# Antibody Fv variants against an archaeal TusA family sulfurtransferase

The starting design is an antibody Fv that sits across a mostly helical face of its target, a sulfurtransferase TusA family protein from Archaea.

Target sequence: MKEHNDELDCSGMNCPLPILKTKMKIDTMDNGDVLRVIATDPGACNDMPAWTSRVGHELVESCEEGDKFVFYIRKGE

Starting design: VH: QVQLVQSGAEVKKPGASVKVSCKAFGYTFTDYKIHWVRQAPGQGLEWVGWIIPKNGKTNYAQKFQGRVTMTRDTSISTAYMELSRLRSDDTAVYYCARADDELDSLDIWGQGTMVTVSS VL: DIQMTQSPSSVSASVGDRVTIACRASESILKFLNWYQQRPGKAPQLLIYAASYLQSGVPSRFSGSGSGTDFTLTINSLQPEDFATYYCQQNFGKPRTFGGGTKLEIK

Predicted complex (target, then binder):
Amino acid sequence: MKEHNDELDCSGMNCPLPILKTKMKIDTMDNGDVLRVIATDPGACNDMPAWTSRVGHELVESCEEGDKFVFYIRKGE
Amino acid sequence: QVQLVQSGAEVKKPGASVKVSCKAFGYTFTDYKIHWVRQAPGQGLEWVGWIIPKNGKTNYAQKFQGRVTMTRDTSISTAYMELSRLRSDDTAVYYCARADDELDSLDIWGQGTMVTVSS
Amino acid sequence: DIQMTQSPSSVSASVGDRVTIACRASESILKFLNWYQQRPGKAPQLLIYAASYLQSGVPSRFSGSGSGTDFTLTINSLQPEDFATYYCQQNFGKPRTFGGGTKLEIK
């Protein structure tokens, strides 16, 4: 498990909800902090990179852990 | 009843500043972002920025960076927007709006504050 | 900035009609699209969030659809209180941007 400052569990949620909740959580964090996000909707595998890239967050790592998708996102400016 | 109540209309000269208040009722003020959106007469809506009342973090549209300051006083559940170096094209109704804590949609709006900038 | 283009800019319709309003984004915004209704002299009110979800208290005659760049708001069986201006808004990127509005007038 990679180092992170906070975690958000979006299991059972359909897109776009995992991305929206990630956005809301990251807005409260400090620049440079890392959020670990857990999702089960495979749509997040496309949507999370698209969103983070557009708004200037860094997708540090994405991986599968069993039937879950895990994203490590560093807050940008 | 959940509502946002804004301060009254303002008339200003170019170069002045204006500070608009937005008082929250009926919900926990620190749990929700407050956005500011303006609407020039006969025109559409334009996003100015947001503030997170819990910690005071702000995010401004680049167009307003350096001229706008958003603050809050959590003890009286009130958000503020101050816009400096006013010009005639800042004439607009300024709305505060609460963002839903999960969806970031603007689910509660204040009544608006008309700011008129004229020489 | 992500530009949001609404069409038509105005539409005349009668009570009972079905109206469709279009909103196009200059780049993909996924489903990060909200719709607001603004009655004359009033603040906007949220109708639809996440492209297709109805805000609590909004009548079921309102519906939203779309993803990516092309979105629609549909009003089935217009009522007198529906004559207003409708705005789409993206909350995908910074700054948040609104469409230019569609004014729905009584015929």
């Amino acid at each position: 498990m990679k180092e992170h400052n906070d975690e958000l569990d979006c299991s059972g949620m359909n897109c776009p909800l995992p991305i929206l909740k990630t956005k809301m959580k990251i807005d409260t964090m400090d620049n440079g902090d890392v959020l670990r996000v857990i999702a089960t909707d495979p749509g997040a595998c496309n949507d999370m990179p698209a969103w983070t890239s557009r708004v200037g967050h860094e997708l540090v790592e994405s991986c599968e852990e069993g039937d879950k998708f895990v994203f490590y996102i560093r807050k940008g400016e | 009843q959940v509502q946002l109540v804004q301060s009254g209309a303002e008339v200003k000269k170019p170069g002045a500043s204006v500070k608009v208040s937005c008082k929250a009722f009926g919900y926990t003020f620190t749990d929700y972002k407050i956005h500011w959106v303006r609407q020039a007469p006969g025109q559409g809506l334009e996003w100015v920025g947001w503030i997170i009342p819990k910690n005071g973090k702000t995010n401004y549209a680049q167009k307003f960076q350096g001229r706008v300051t958003m603050t809050r006083d959590t003890s009286i559940s009130t958000a503020y927007m101050e816009l400096s170096r006013l010009r005639s094209d800042d004439t607009a109704v300024y709305y505060c709006a609460r963002a839903d804590d999960e969806l970031d949609s603007l689910d509660i709006w204040g009544q608006g504050t008309m700011v008129t900038v004229s020489s | 900035d992500i530009q949001m283009t609404q069409s038509p800019s105005s539409v005349s319709a009668s009570v009972g009609d079905r109206v469709t309003i279009a909103c196009r984004a200059s780049e993909s915004i996924l489903k990060f699209l909200n719709w607001y209704q603004q009655r004359p002299g009033k603040a906007p009110q949220l109708l639809i969030y996440a492209a297709s979800y109805l805000q609590s208290g909004v009548p079921s005659r309102f519906s939203g659809s779309g993803s990516g760049t092309d979105f629609t708001l549909t009003i089935n069986s217009l009522q007198p209180e529906d004559f207003a201006t409708y705005y789409c808004q993206q909350n995908f990127g910074k700054p948040r941007t609104f469409g230019g509005g569609t004014k729905l007038e009584i015929k």

Binder residues are labelled VH or VL and numbered sequentially along each chain, not by an antibody scheme. Nothing here is measured in the lab: every structure and every outcome is a computed prediction.

The VH side of the interface is rich in charge. VH K33, K57, E102 and D104 form salt bridges with target D27, D30, K21 and K23, respectively, while VH W50 and I52 rest against target D27. The VL side relies more on nonpolar contact. VL F32 lies against target P16, I19, L20, K23 and W51, and VL F92 meets target W51 and R54. That arginine also pairs with VL E27.

Each step edits the current lead, the best design so far, and is compared with it.

## 1. VL E27Q and VL F92V

For VL E27Q with VL F92V, the model expects binding to fall. Glutamine lacks the charge that pairs VL E27 with target R54. Valine lacks the ring that VL F92 lays against target W51 and R54, beside its backbone hydrogen bond to W51. The variant has no reliable pose, and either edit could be responsible. The starting design remains the lead.

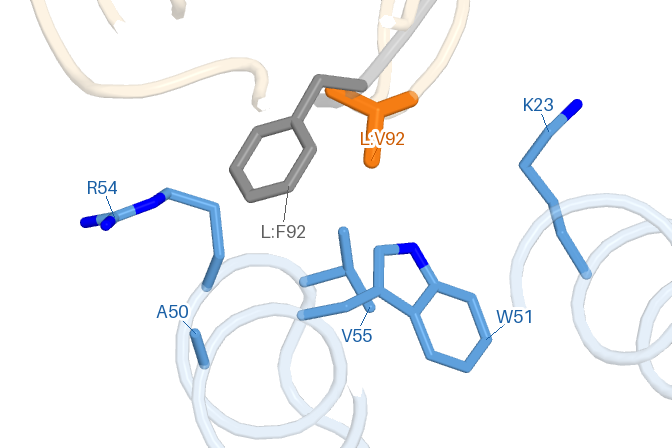
VL F92V near target W51, R54 and V55, with the old side chain in gray, the new one in orange and target residues in blue. These views use one predicted model apiece and draw its polar contacts as dashes; the description keeps to bonds found in a majority of the models.

## 2. VL L30D

Under VL L30D, predicted affinity moves downward. The leucine, in CDR-L1, rests against target D47. Aspartate would replace that contact with two neighbouring negative charges. Repulsion is a plausible cause, though the model cannot place this variant with confidence. The edit is dropped.

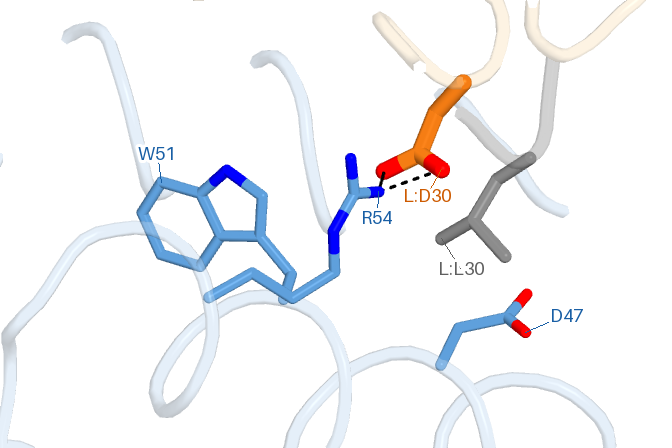
VL L30D with target D47, W51 and R54.

## 3. VH I52L and VL N91G

The variant carrying VH I52L and VL N91G is predicted to lose affinity. In the lead, VH I52 touches target D27 and T28, and the backbone of VL N91 hydrogen-bonds to target K23. Leucine branches differently and may fit less well, while glycine may loosen CDR-L3. The pose is uncertain and the two effects cannot be separated. Neither edit is kept.

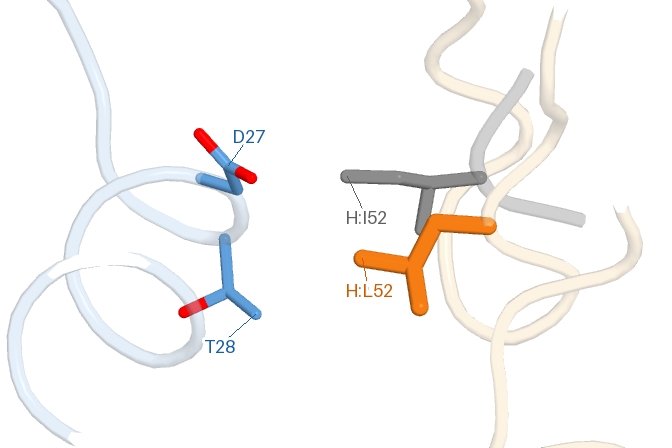
VH I52L beside target D27 and T28.

## 4. VL L30I

Swapped into the current lead, VL L30I does not appreciably alter predicted binding. Isoleucine lies against target D47 as leucine does, which suggests that this spot accepts either shape of nonpolar side chain. The lead keeps leucine.

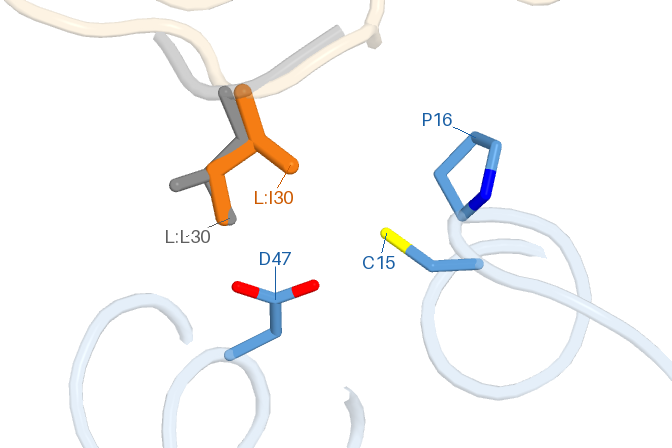
VL L30I with target C15, P16 and D47.

## 5. VL E27R

For VL E27R, the model expects weaker binding. The glutamate lies along target R54 and forms a salt bridge with it, whereas arginine would bring a second positive charge to that spot. Like-charge repulsion is a reasonable inference, but there is no dependable pose to confirm it. The edit is set aside.

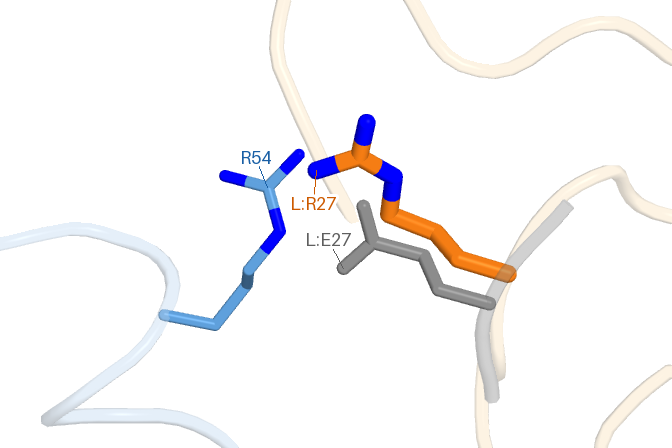
VL E27R beside target R54.

## 6. VH L103N

Under VH L103N, predicted affinity moves sharply upward. The leucine, in CDR-H3, only grazes target L17, L20 and M24. Asparagine settles against target L20, and elsewhere VL Y53 gains contact with target L17.

A polar residue is not the obvious match for this nonpolar stretch of helix. One reading is that the leucine buries little, and that the smaller asparagine, with its different backbone preferences, lets both chains seat better. This variant becomes the current lead.

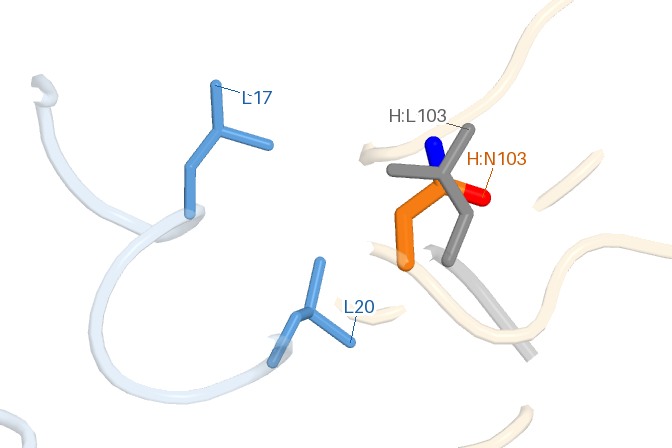
VH L103N with target L17 and L20.

## 7. VH K33A and VL E27L

The variant with VH K33A and VL E27L gains predicted affinity. VH K33, in CDR-H1, touches target M24 and pairs with target D27, while alanine makes no stable contact. VL L27 stays against target R54 without the glutamate's charge pairing.

The contacts alone do not explain the gain, and this step cannot assign it to either edit. In general, a salt bridge may return less than it costs to strip water from its charges. Both edits are carried forward.

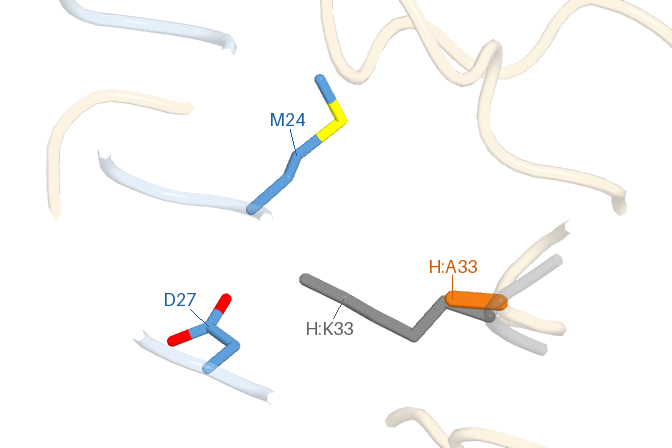
VH K33A with target M24 and D27.

## 8. VL S28Y and VL K94H

Added to the current lead, VL S28Y and VL K94H leave predicted binding about the same. VL S28 has no lasting contact with the target, whereas tyrosine lies against target R54 and makes a backbone hydrogen bond to it. Neither residue at VL 94 engages the target steadily. The added contacts bring no net benefit in this pairing, and neither edit is kept.

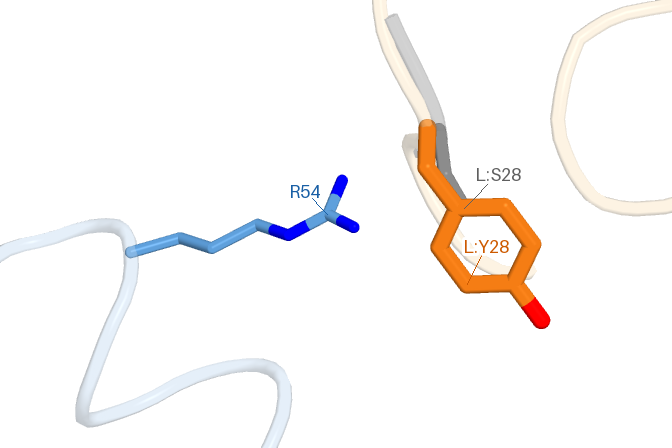
VL S28Y beside target R54.

## 9. VH A33K

For VH A33K, the model expects binding to fall. The restored lysine again touches target M24 and pairs with target D27. Meanwhile, VH E102 trades its packing against target K21 for a hydrogen bond between their backbones.

This reversal isolates one edit from step 7 and favors alanine, which stays. The long, charged side chain may cost more in crowding or lost hydration than its salt bridge repays.

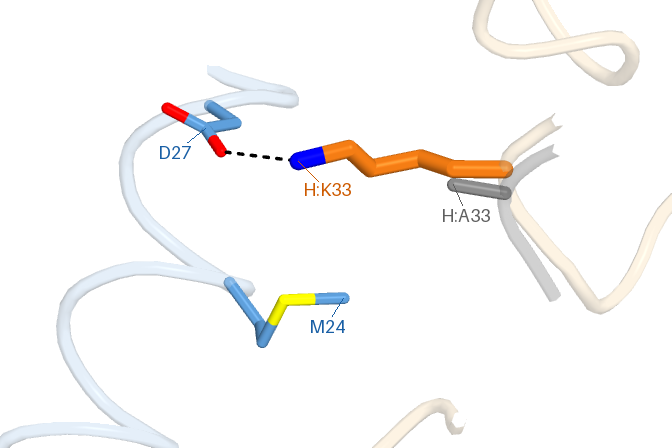
VH A33K with target M24 and D27.

## 10. VL L30I

Under VL L30I, now on the updated lead, predicted affinity hardly moves. Both side chains contact target D47, as in step 4, so the intervening edits do not appear to make this position more selective. Leucine stays.

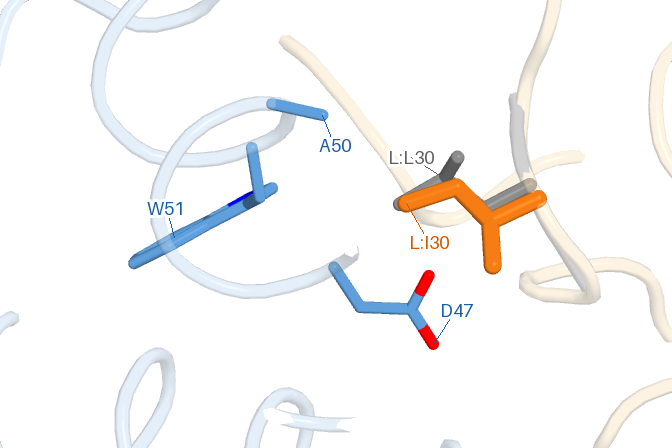
VL L30I with target D47, A50 and W51.

## 11. VL F32I

The VL F32I variant is predicted to gain affinity. Isoleucine keeps the phenylalanine's contacts with target P16, I19 and L20 but no longer reaches target K23 or W51. On the other chain, VH D101 gains a backbone hydrogen bond to target K21.

A compact aliphatic side chain seems sufficient for this nonpolar patch, and removing the ring may let CDR-H3 settle against the helix. The variant becomes the current lead.

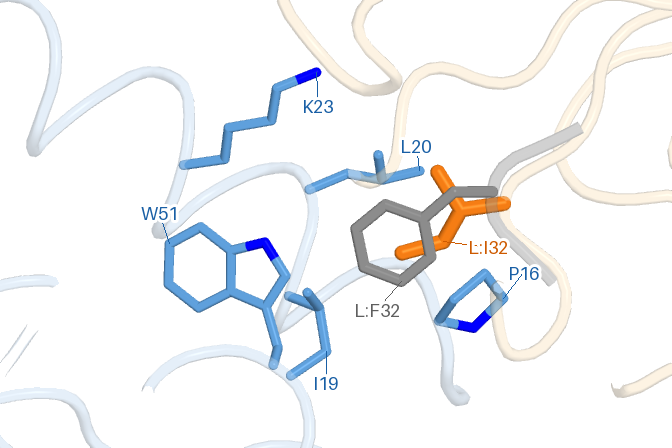
VL F32I with target P16, I19, L20, K23 and W51.

## 12. VH E102D and VL K31I

Swapped into the current lead, VH E102D and VL K31I impair predicted binding. The shorter aspartate keeps the salt bridge with target K21 but no longer lies along that residue. VL I31 retains the lysine's contact with target P16 and adds target C15, and VH K57 picks up target M29. The lost packing or the lost lysine could each account for the decline. Both edits are dropped.

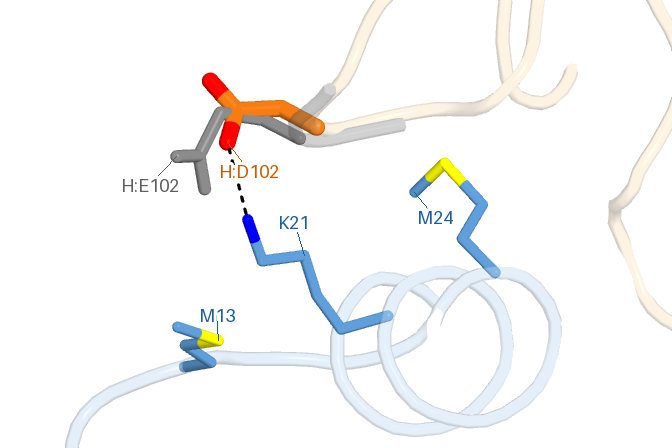
VH E102D with target M13, K21 and M24.

## 13. VL L27E

For VL L27E, the model expects binding to hold. Glutamate keeps the contact with target R54 and restores the salt bridge, and framework residue VL I2 also meets that arginine. The charge pair apparently offers no net advantage over leucine. Together with step 9, this points to VH K33A as the useful edit in step 7. The lead keeps leucine.

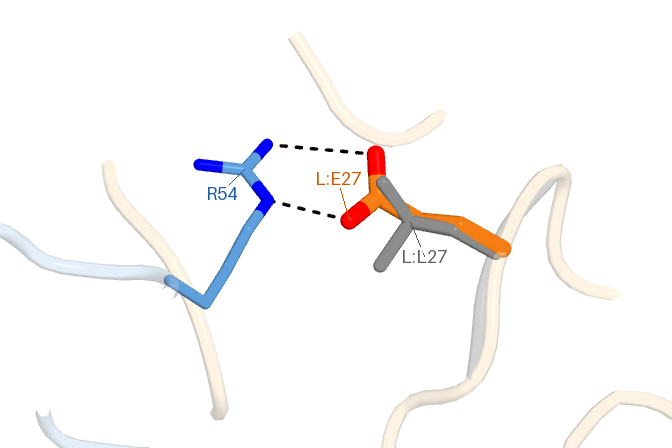
VL L27E beside target R54.

## 14. VH W50R and VH D100L

Under VH W50R and VH D100L, predicted affinity drops steeply. Arginine replaces the tryptophan's contact with target D27 by a salt bridge, while VH 100 only brushes target M24 before and after.

The surrounding interface shifts. Target K21 loses its salt bridge with VH E102 and its hydrogen bond with the VH D101 backbone, pairing with the D101 side chain instead. VH K57 leaves target T28, while VH D104 gains packing against target K23 and VL Y53 against target L17. Disturbance around K21 may contribute to the loss, but neither edit can be singled out, and neither is kept.

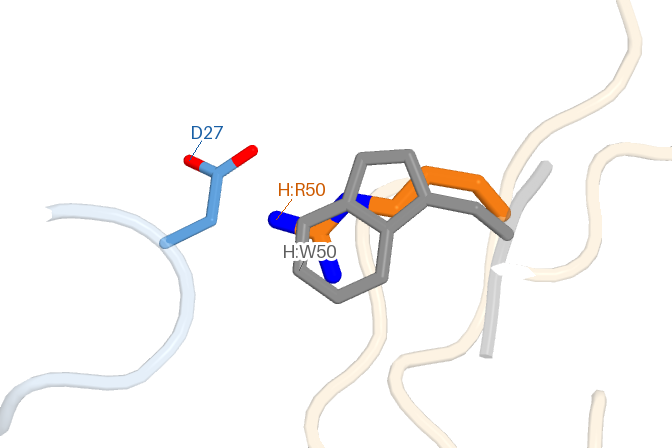
VH W50R beside target D27.

## 15. VL K31F

The VL K31F variant loses predicted affinity. Lysine and phenylalanine both rest against target P16, so the contacts offer no explanation. Step 12 also puts a nonpolar residue here and fares worse, hinting that the lysine's charge or flexibility matters. Lysine stays.

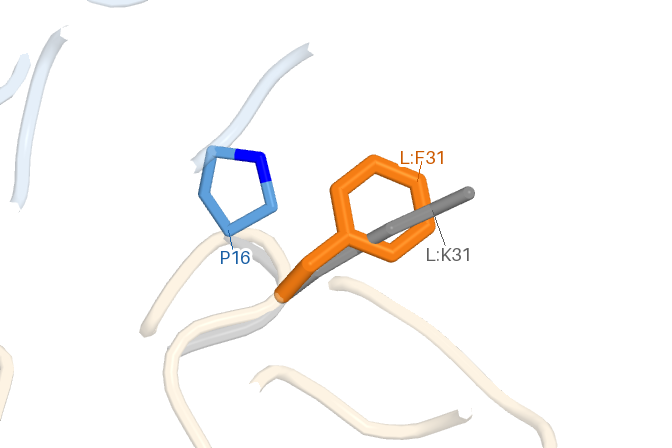
VL K31F beside target P16.

## 16. VL L27Y

Placed in the current lead, VL L27Y leaves predicted binding essentially unchanged. Tyrosine lies against target R54 as leucine does. Aliphatic, acidic and aromatic residues all fare alike here, which supports positive charge as the likely trouble in step 5. The lead is unchanged.

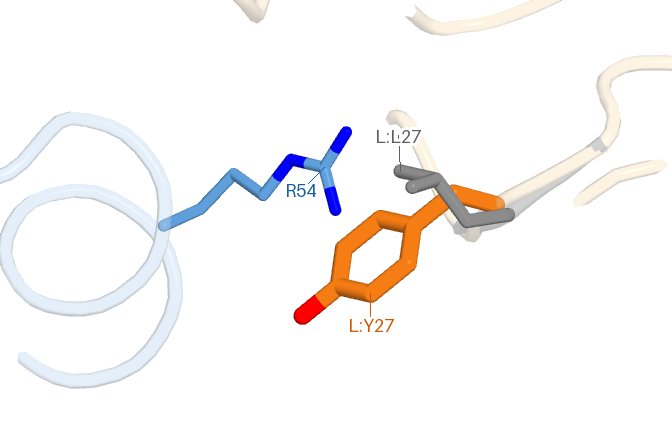
VL L27Y beside target R54.

## 17. VH D104W

For VH D104W, the model expects binding to fall sharply. The aspartate pairs with target K23 and touches target M24. Tryptophan spreads over target K23, M24 and D27 but cannot form the salt bridge. VH I52 also loses contact with target D27, and hydrogen bonds disappear between VH N55 and target T28 and between VH D101 and target K21.

The bulky ring probably displaces neighbouring loops. Removing the acid may also leave target K23 poorly compensated near the positive VL R96. The edit is dropped.

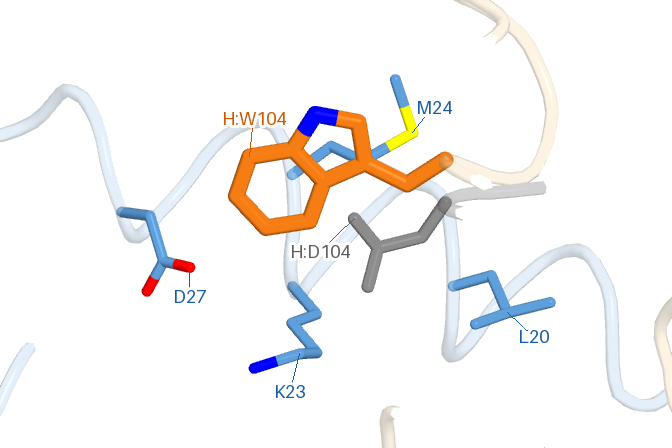
VH D104W with target L20, K23, M24 and D27.

## The best design

The best design overall is the lead from step 11, which carries VH K33A, VH L103N, VL E27L and VL F32I. It is predicted to bind far better than the starting design, and its interface is modelled with confidence.

Final sequence: VH: QVQLVQSGAEVKKPGASVKVSCKAFGYTFTDYAIHWVRQAPGQGLEWVGWIIPKNGKTNYAQKFQGRVTMTRDTSISTAYMELSRLRSDDTAVYYCARADDENDSLDIWGQGTMVTVSS VL: DIQMTQSPSSVSASVGDRVTIACRASLSILKILNWYQQRPGKAPQLLIYAASYLQSGVPSRFSGSGSGTDFTLTINSLQPEDFATYYCQQNFGKPRTFGGGTKLEIK

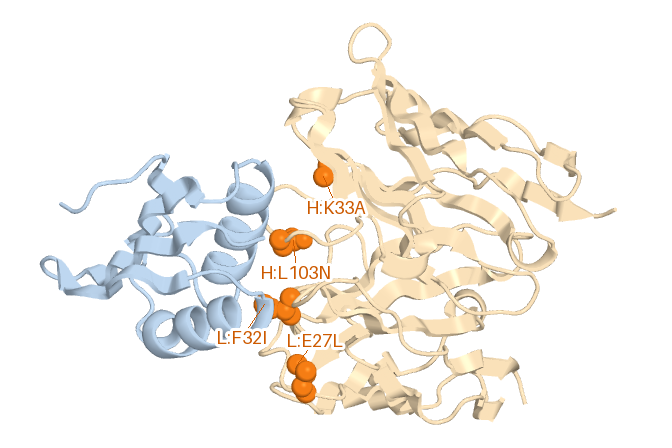
The whole final complex, with the target in pale blue, the binder in pale orange and side chains that differ from the start as orange spheres.

## What this target wants from a binder

The predictions favor acidic CDR-H3 residues facing the target's lysines: aspartate at VH 104 for K23 and glutamate at VH 102 for K21, supported by the VH D101 backbone. In CDR-H2, VH W50 and I52 supply nonpolar contact around target D27, VH N55 hydrogen-bonds to the backbone of target T28, and VH K57 pairs with target D30. Aromatic VL F92 covers target W51 and R54. These CDR-H2 residues and VL F92 are not tested singly.

Smaller side chains are favored along the target helix from L17 to D27: asparagine at VH 103, which gives the largest predicted gain, isoleucine at VL 32 and alanine at VH 33. VL 30 takes leucine or isoleucine, VL 31 does best with lysine among the residues tried, and VL 27 accepts leucine, glutamate or tyrosine.

The predictions disfavor an acid beside target D47, arginine facing target R54, tryptophan at VH 104, and the combination of VH W50R with VH D100L. They do not reliably reward an extra salt bridge or a broader contact, and appear to favor side chains that let the neighbouring loops sit well against the target.